The target is a DUF952 domain-containing protein from the fungal group Sordariomycetidae. Its binding site spans helices, a strand and several loops, mixing aromatic and aliphatic side chains with polar and charged ones.

Target sequence: MTSPRPEFIYKITEDEPPSPIPEVYPPSELDQKDGFVHLSTATQIPKTASLFFTQTKKIYLLKLRVSALDPSKIKWDEVPGTNGGCPHLYGVFGRDQVVSVIGVKRGEGEGWEGVLLRECEGWLV

The starting design is a helical minibinder of 67 residues: MRLSPEERRAIRVAKRGLREYERRYGYDPTWREFMRLAARLARKYGLDEAILAYYGYLVRLYGWRRR

Co-folded model of the target and the binder:
Amino acid sequence: MTSPRPEFIYKITEDEPPSPIPEVYPPSELDQKDGFVHLSTATQIPKTASLFFTQTKKIYLLKLRVSALDPSKIKWDEVPGTNGGCPHLYGVFGRDQVVSVIGVKRGEGEGWEGVLLRECEGWLV
Amino acid sequence: MRLSPEERRAIRVAKRGLREYERRYGYDPTWREFMRLAARLARKYGLDEAILAYYGYLVRLYGWRRR
């Protein structure tokens, strides 16, 4: 049996999201090329930030409620080494799916994993 | 963040493979093309396929263009 699907999934960005979040959030170039929005689970975020956001002092997470997505468009595509696949949205998301946005800063010498554990406790679920 | 030696090698191999792919074909692989490339690289370099696939997926998504 597969694990239950999470209630929330996330978009991680370096750029400050438009405020207010638009009805259709602009897809990245890679999302457009692949034909789906790349999203992350809560457990994937600290490692991703720690490995690939090392040149920034601030990141943003957009929290999406999975139940607000079209179930025919959200797929959990198999990537070996993940628990239950990677969430890919074959459609768009925007203000109706985004329930919260957080900007997270790290100080000099801090890694993202520790900062996220501290600053996003209870939020990144 | 502490990565295992195999995880660090997986990131290096994925970055090299993506650069070589672009050099050879003139474009970056799609997601499905990348997943096939990752399987081949894992076999070629004796890496665990799951480790290479996951870290390579992340490299493709966030990292390889940043050097």

All structures and changes in binding here are computed, not measured. Every edit is made in the binder, and each trial is compared with the best design so far.

## Trial 1: Tyr55Gln

Binding-wise, the Tyr55Gln variant is predicted to be about unchanged. On helix 3, Tyr55 hydrogen-bonds to the target's Lys47 and lies against Lys47 and Leu51, whereas glutamine only grazes them. A new salt bridge from binder Glu7 to target Lys47 may compensate. The edit is not kept.

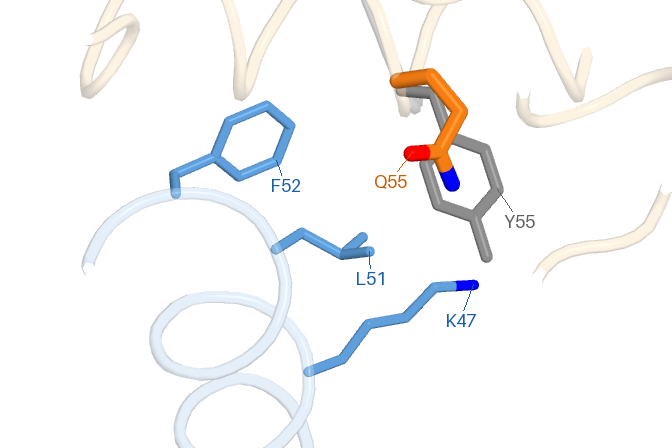
Tyr55Gln, with the old side chain in gray, the new one in orange, and target Lys47, Leu51 and Phe52 in blue. Throughout, dashed lines are the polar contacts of just the one model drawn; the text counts only contacts that most of the models share.

## Trial 2: Arg66Ser

Per the model, Arg66Ser probably leaves recognition of the target intact. Arg66, late in helix 3, forms a salt bridge with target Glu14 and a hydrogen bond to the backbone of target Phe52. Serine loses both, suggesting that they add little. Arginine stays.

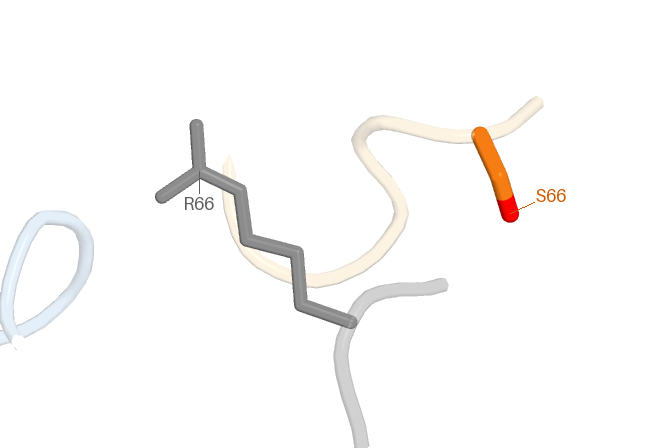
Arg66Ser, with the old binder overlaid on the new pose and no target residue close enough to draw.

## Trial 3: Thr30Asp + Glu49Lys + Leu61Val

For this binder, Thr30Asp + Glu49Lys + Leu61Val is predicted to help binding. Loop position 30 still only brushes the target, and position 49 on helix 3 makes no lasting contact. The smaller Val61 keeps leucine's packing against target Leu30 and His38. Meanwhile, binder Trp31 trades target Asp77 for Val79, which binder Met35 releases. No single edit can take the credit, and all three are carried forward.

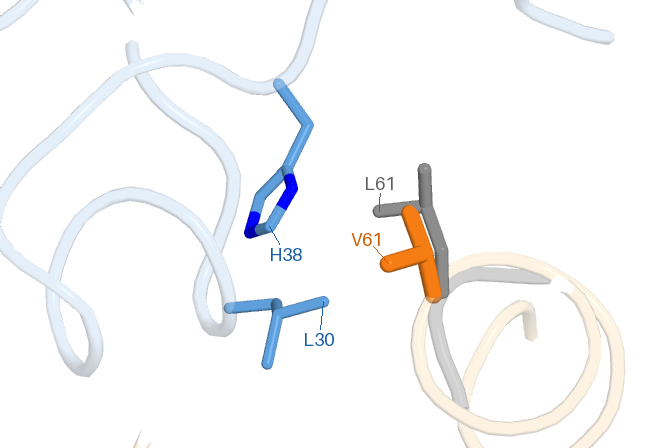
Leu61Val beside target Leu30 and His38.

## Trial 4: Trp31Phe

Trp31Phe is a large predicted loss for binding. Trp31, on helix 2, nestles against the target's Phe36, Val79 and His88. With phenylalanine the binder cannot be placed reliably, perhaps because the smaller ring cannot span that patch. Tryptophan stays.

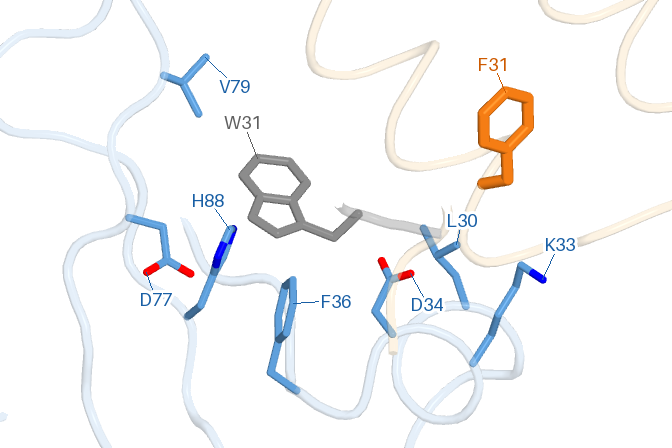
Trp31Phe overlaid on the earlier pose, near target residues including Phe36, Val79 and His88.

## Trial 5: Asp30His + Trp31Phe + Tyr55Glu

For Asp30His + Trp31Phe + Tyr55Glu, the computed verdict is strongly detrimental. No trustworthy pose emerges, and the set is dropped. Asp30 had little contact to lose, while Tyr55 engaged target Lys47 and Leu51. Trp31Phe could explain the loss alone, so we learn little about the other two edits.

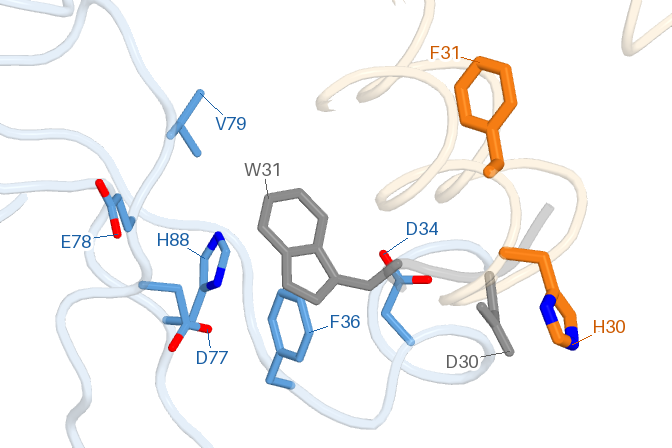
Trp31Phe and Asp30His overlaid on the earlier pose, near target Asp34, Phe36, Val79 and His88.

## Trial 6: Ala53Tyr

Binding-wise, the Ala53Tyr variant is predicted to be greatly improved. Both side chains reach target Pro80 from helix 3, but tyrosine offers a broad aromatic face, often a good partner for proline. Nearby shifts may contribute too: binder Tyr54 gains packing and a hydrogen bond with target Gln44, and binder Trp31 reaches target Glu78, although binder Ala50 loosens from Pro80. The edit is carried forward.

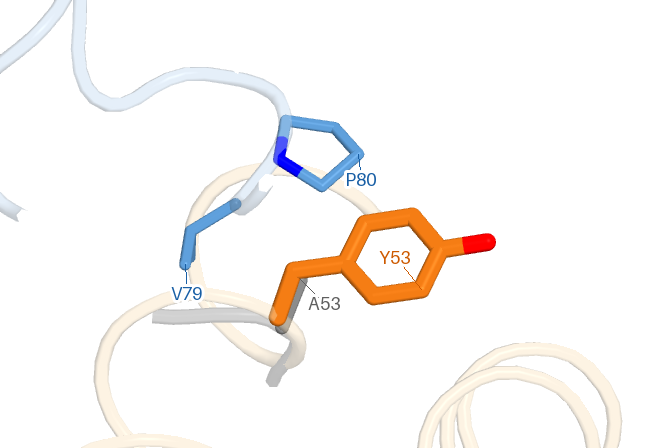
Ala53Tyr beside target Val79 and Pro80.

## Trial 7: Glu7Tyr

Per the model, Glu7Tyr probably impairs recognition of the target severely. Neither residue at this helix 1 position holds a contact with the target, so the effect appears indirect. The recently gained contacts with target Gln44 and Glu78 disappear, and Glu7 stays.

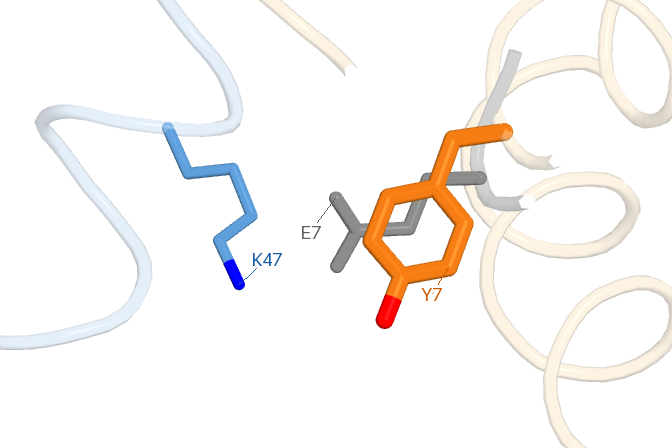
Glu7Tyr with target Lys47.

## Trial 8: Asp28Glu + Val61Ile + Tyr62Glu

For this binder, Asp28Glu + Val61Ile + Tyr62Glu is expected to hinder binding greatly. Position 28 keeps its backbone hydrogen bond to target Lys33, while Ile61 loses target His38. On helix 3, Tyr62 sat among the target's Ile12, Thr48, Phe52 and Phe53 and hydrogen-bonded to Ser40; glutamate retains only Phe52.

A charge in that largely nonpolar pocket is a likely cause, though it is not tested alone. Despite new packing by binder Trp64, the set is dropped.

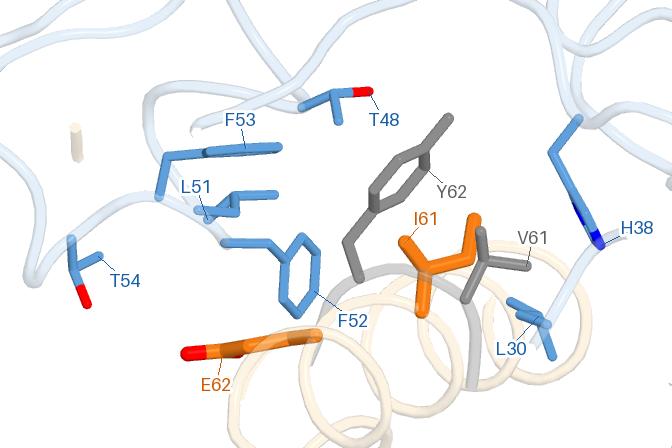
Tyr62Glu and Val61Ile near target Leu30, His38, Thr48, Phe52 and Phe53.

## Trial 9: Leu3Met

Leu3Met is a large loss for modelled binding. Either side chain rests on target Leu51 from the binder's opening loop, so local contacts do not explain it. Farther away, binder Tyr54 loses its hold on target Gln44, which may matter. Leucine stays.

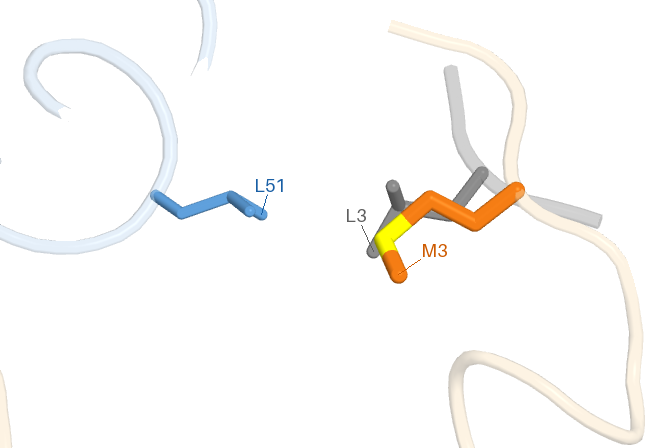
Leu3Met beside target Leu51.

## Trial 10: Arg67Ala

The predicted verdict on Arg67Ala is strongly detrimental. The terminal arginine has no stable target contact, and alanine merely skims target Gln55. Binder Tyr54 again parts from target Gln44, but the contacts do not show why. The edit is discarded.

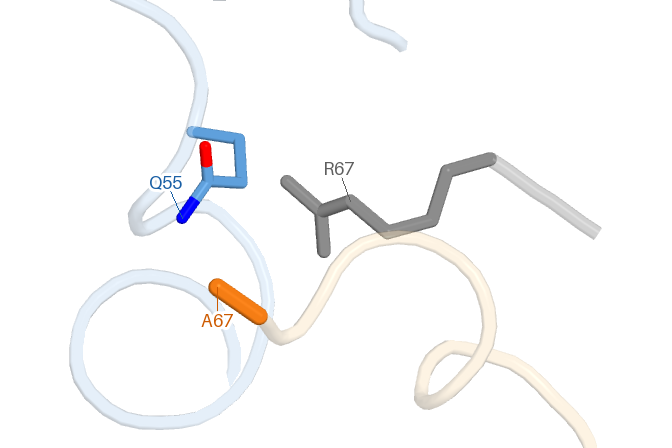
Arg67Ala near target Gln55, with the old binder overlaid on the new pose.

## Trial 11: Arg2Glu + Ala50Asp + Leu58Phe

Binding-wise, the Arg2Glu + Ala50Asp + Leu58Phe variant is predicted to be badly impaired. Position 2 remains without a lasting contact. On helix 3, Asp50 presses against target Pro80, and Phe58 reaches target Thr82 and Cys86 as well as Phe52. However, binder Tyr54 loses target Gln44, and binder Trp31 loses target Glu78. The added bulk or charge may disturb the fit, and none of the edits is kept.

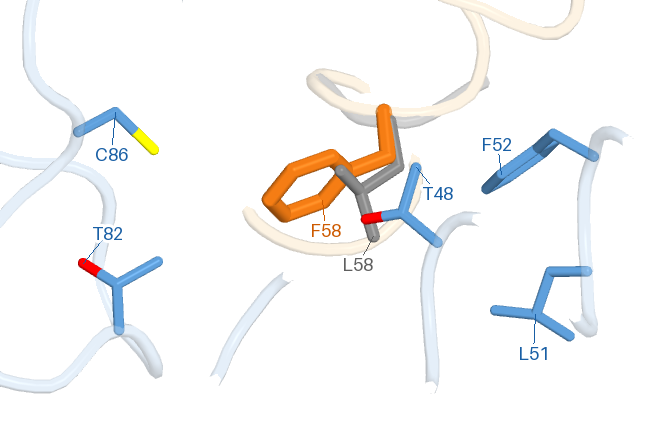
Leu58Phe among target Thr48, Leu51, Phe52, Thr82 and Cys86.

## Trial 12: Tyr62Phe

Per the model, Tyr62Phe probably weakens recognition of the target sharply. The ring keeps its packing partners, but without a hydroxyl it cannot hydrogen-bond to target Ser40. Binder Tyr54 also lets go of target Gln44. This pocket seems to prefer a ring with a polar tip, so tyrosine stays.

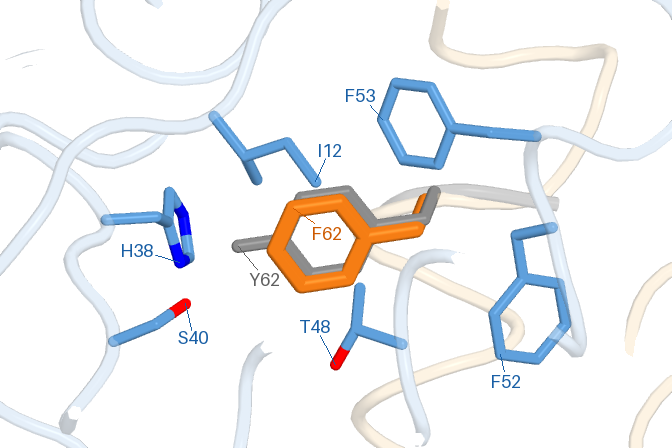
Tyr62Phe among target Ile12, His38, Ser40, Thr48, Phe52 and Phe53.

## Trial 13: Asp30Thr + Tyr53Ala + Val61Leu

For this binder, Asp30Thr + Tyr53Ala + Val61Leu greatly hinders predicted binding. All three restore starting residues. Thr30 eases off target Lys33, Leu61 keeps the same partners, and Ala53 still meets target Pro80, but the Gln44 and Glu78 contacts on the target vanish. That mirrors trial 6 and suggests that removing Tyr53 is the main cost. The reversions are dropped.

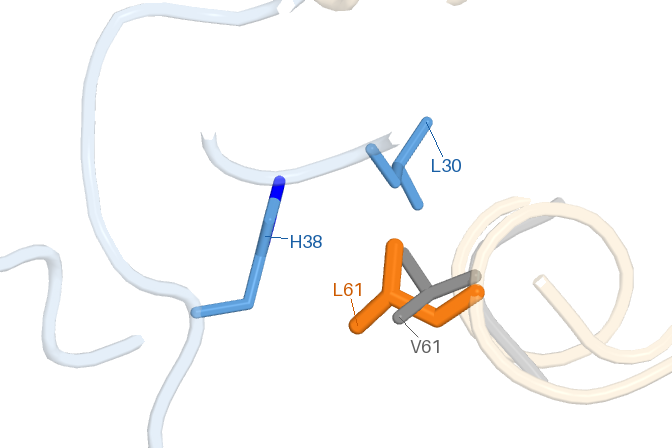
Val61Leu beside target Leu30 and His38.

## Trial 14: Tyr54His

Tyr54His is a predicted gain for binding. At this helix 3 position, histidine keeps the hydrogen bond to target Gln44 and the packing against Lys47 and Thr82. It gives up packing on Gln44 but settles against target Gly81 and hydrogen-bonds to its backbone. A compact ring with two nitrogens seems well suited to bridging these polar partners. The edit is carried forward.

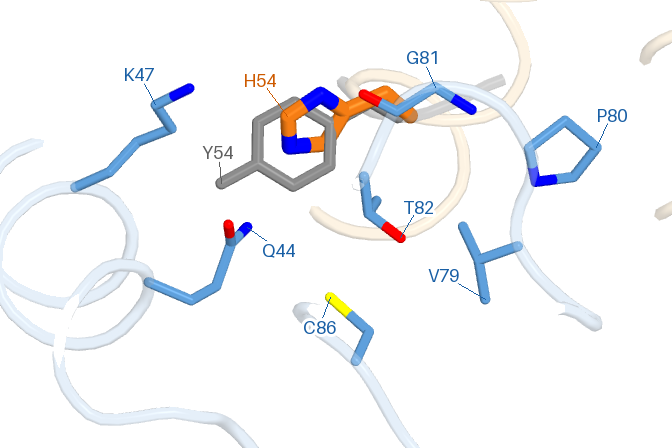
Tyr54His among target residues including Gln44, Lys47, Gly81 and Thr82.

## Trial 15: Asp28Pro + Ala42Val + Val59Phe

For Asp28Pro + Ala42Val + Val59Phe, the computed verdict is essentially inconsequential. Pro28 keeps the backbone hydrogen bond to target Lys33, Val42 on helix 2 makes no lasting contact, and Phe59 leans on target Phe52 as valine did. Extra packing by binder Asp30 and Leu58 brings no clear benefit, and the set is not kept.

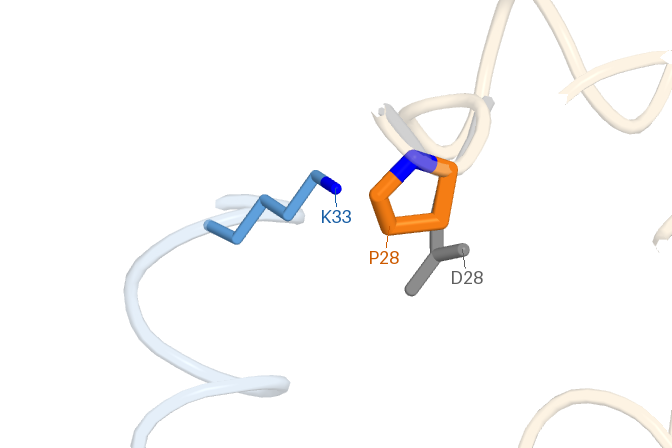
Asp28Pro beside target Lys33.

## Trial 16: Tyr57Val + Leu58Val + Arg67His

Binding-wise, the Tyr57Val + Leu58Val + Arg67His variant is modelled as severely impaired. On helix 3, Tyr57 had hydrogen-bonded to target His38 and His88 while also touching Val79 and Cys86. Leu58 rested on target Phe52, which Arg67 only brushed. Losing the tyrosine's network is the likeliest cause, but the variant has no reliable pose to inspect. The set is discarded.

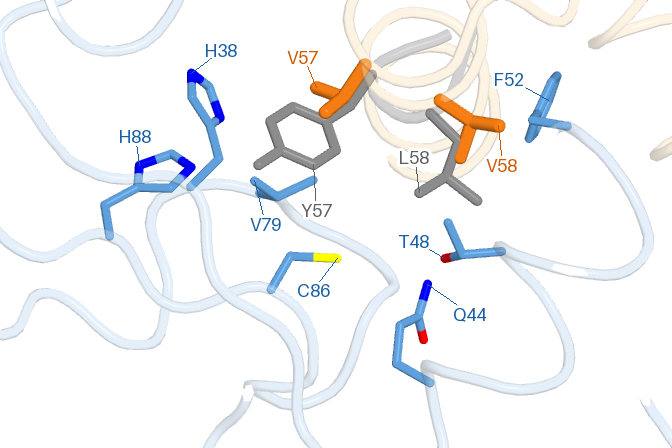
Tyr57Val and Leu58Val overlaid on the earlier pose, near target His38, Phe52, Val79, Cys86 and His88.

## Trial 17: Asp28Pro

Per the model, Asp28Pro alone probably impairs recognition of the target. This time the loop's backbone bond to target Lys33 is lost, and binder His54 switches its hydrogen bond from target Gln44 to Lys47. Proline was tolerated in trial 15, so the cost of its rigidity may depend on the accompanying edits. Aspartate stays.

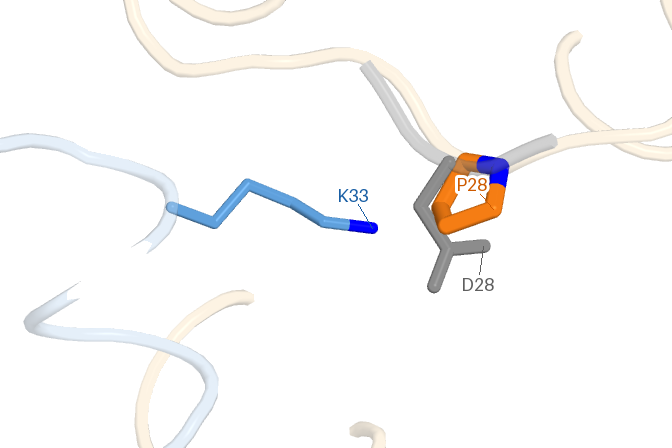
Asp28Pro with target Lys33.

## Trial 18: His54Thr

For this binder, His54Thr is predicted to hinder binding severely. Histidine linked target Gln44 to the Gly81 backbone, and with threonine no dependable pose is found. The short, branched side chain probably cannot bridge that gap, and it is also less comfortable in a helix. Histidine stays.

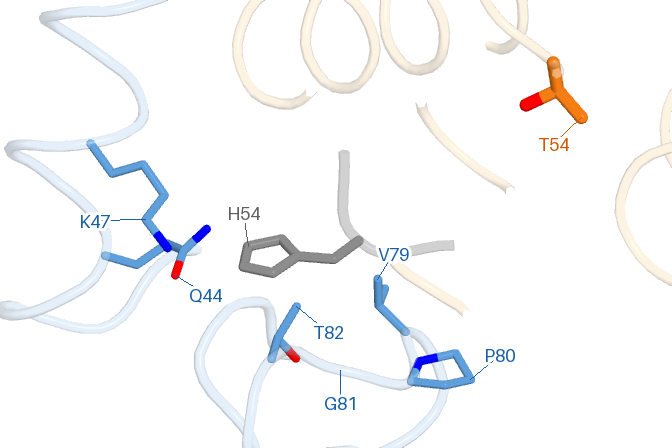
His54Thr overlaid on the earlier pose, near target Gln44, Lys47, Gly81 and Thr82.

## Trial 19: Tyr57Trp

Tyr57Trp is a large computed loss for binding. Tryptophan keeps tyrosine's packing partners and adds target Phe36, but forfeits the hydrogen bonds to target His38 and His88. Binder Trp31 also loses touch with His88. Extra ring surface apparently cannot replace a well-placed hydroxyl, so tyrosine stays.

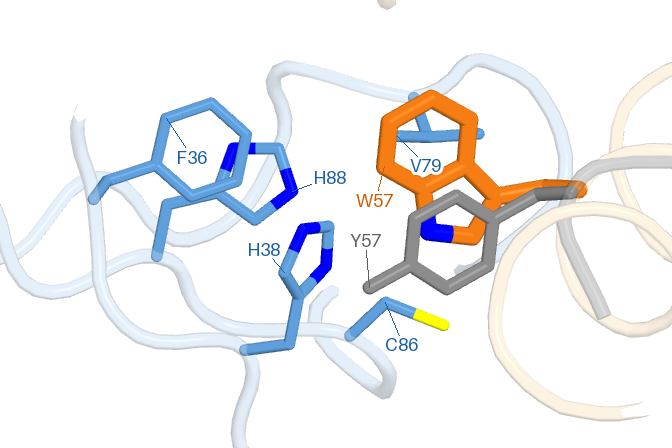
Tyr57Trp among target Phe36, His38, Val79, Cys86 and His88.

## The final design

The best design overall comes from trial 14 and carries Thr30Asp + Glu49Lys + Ala53Tyr + Tyr54His + Leu61Val. It is predicted to bind far better than the start, with a confidently modelled interface.

Final sequence: MRLSPEERRAIRVAKRGLREYERRYGYDPDWREFMRLAARLARKYGLDKAILYHYGYLVRVYGWRRR

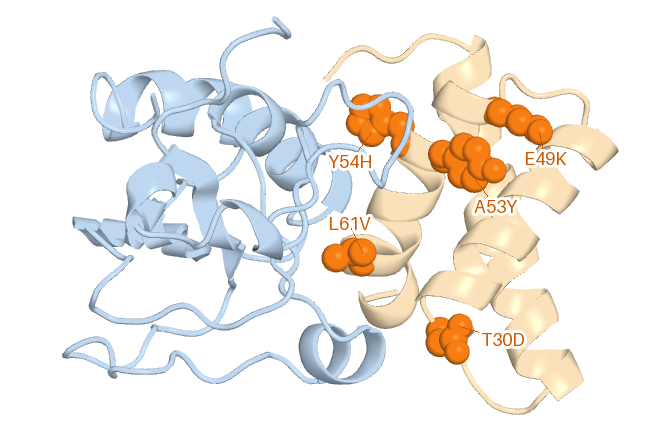
The final complex, with the target in pale blue, the binder in pale orange and side chains that differ from the start as orange spheres.

## What this target wants

The predictions favor an interface built on the rings of binder helix 3, supported from helix 2 by a full-sized Trp31 against target Phe36 and His88. Binder Tyr53 supplies an aromatic partner for target Pro80, and His54 bridges target Gln44 and Gly81. Binder Tyr57 offers hydrogen bonds to target His38 and His88. At binder position 62, tyrosine is preferred among target Ile12, Thr48, Phe52 and Phe53, although its bond to Ser40 does not appear in the final model.

Around this core, aliphatic binder residues 3, 58 and 61 provide packing, while positions 55 and 66 tolerate glutamine and serine, respectively. The predictions argue against shrinking Trp31, removing the rings at 53 or 54, giving up the hydroxyls at 57 or 62, or placing proline alone at 28. They also call for care at binder positions 3, 7 and 67, where seemingly harmless edits come with large predicted losses and a broken link to target Gln44.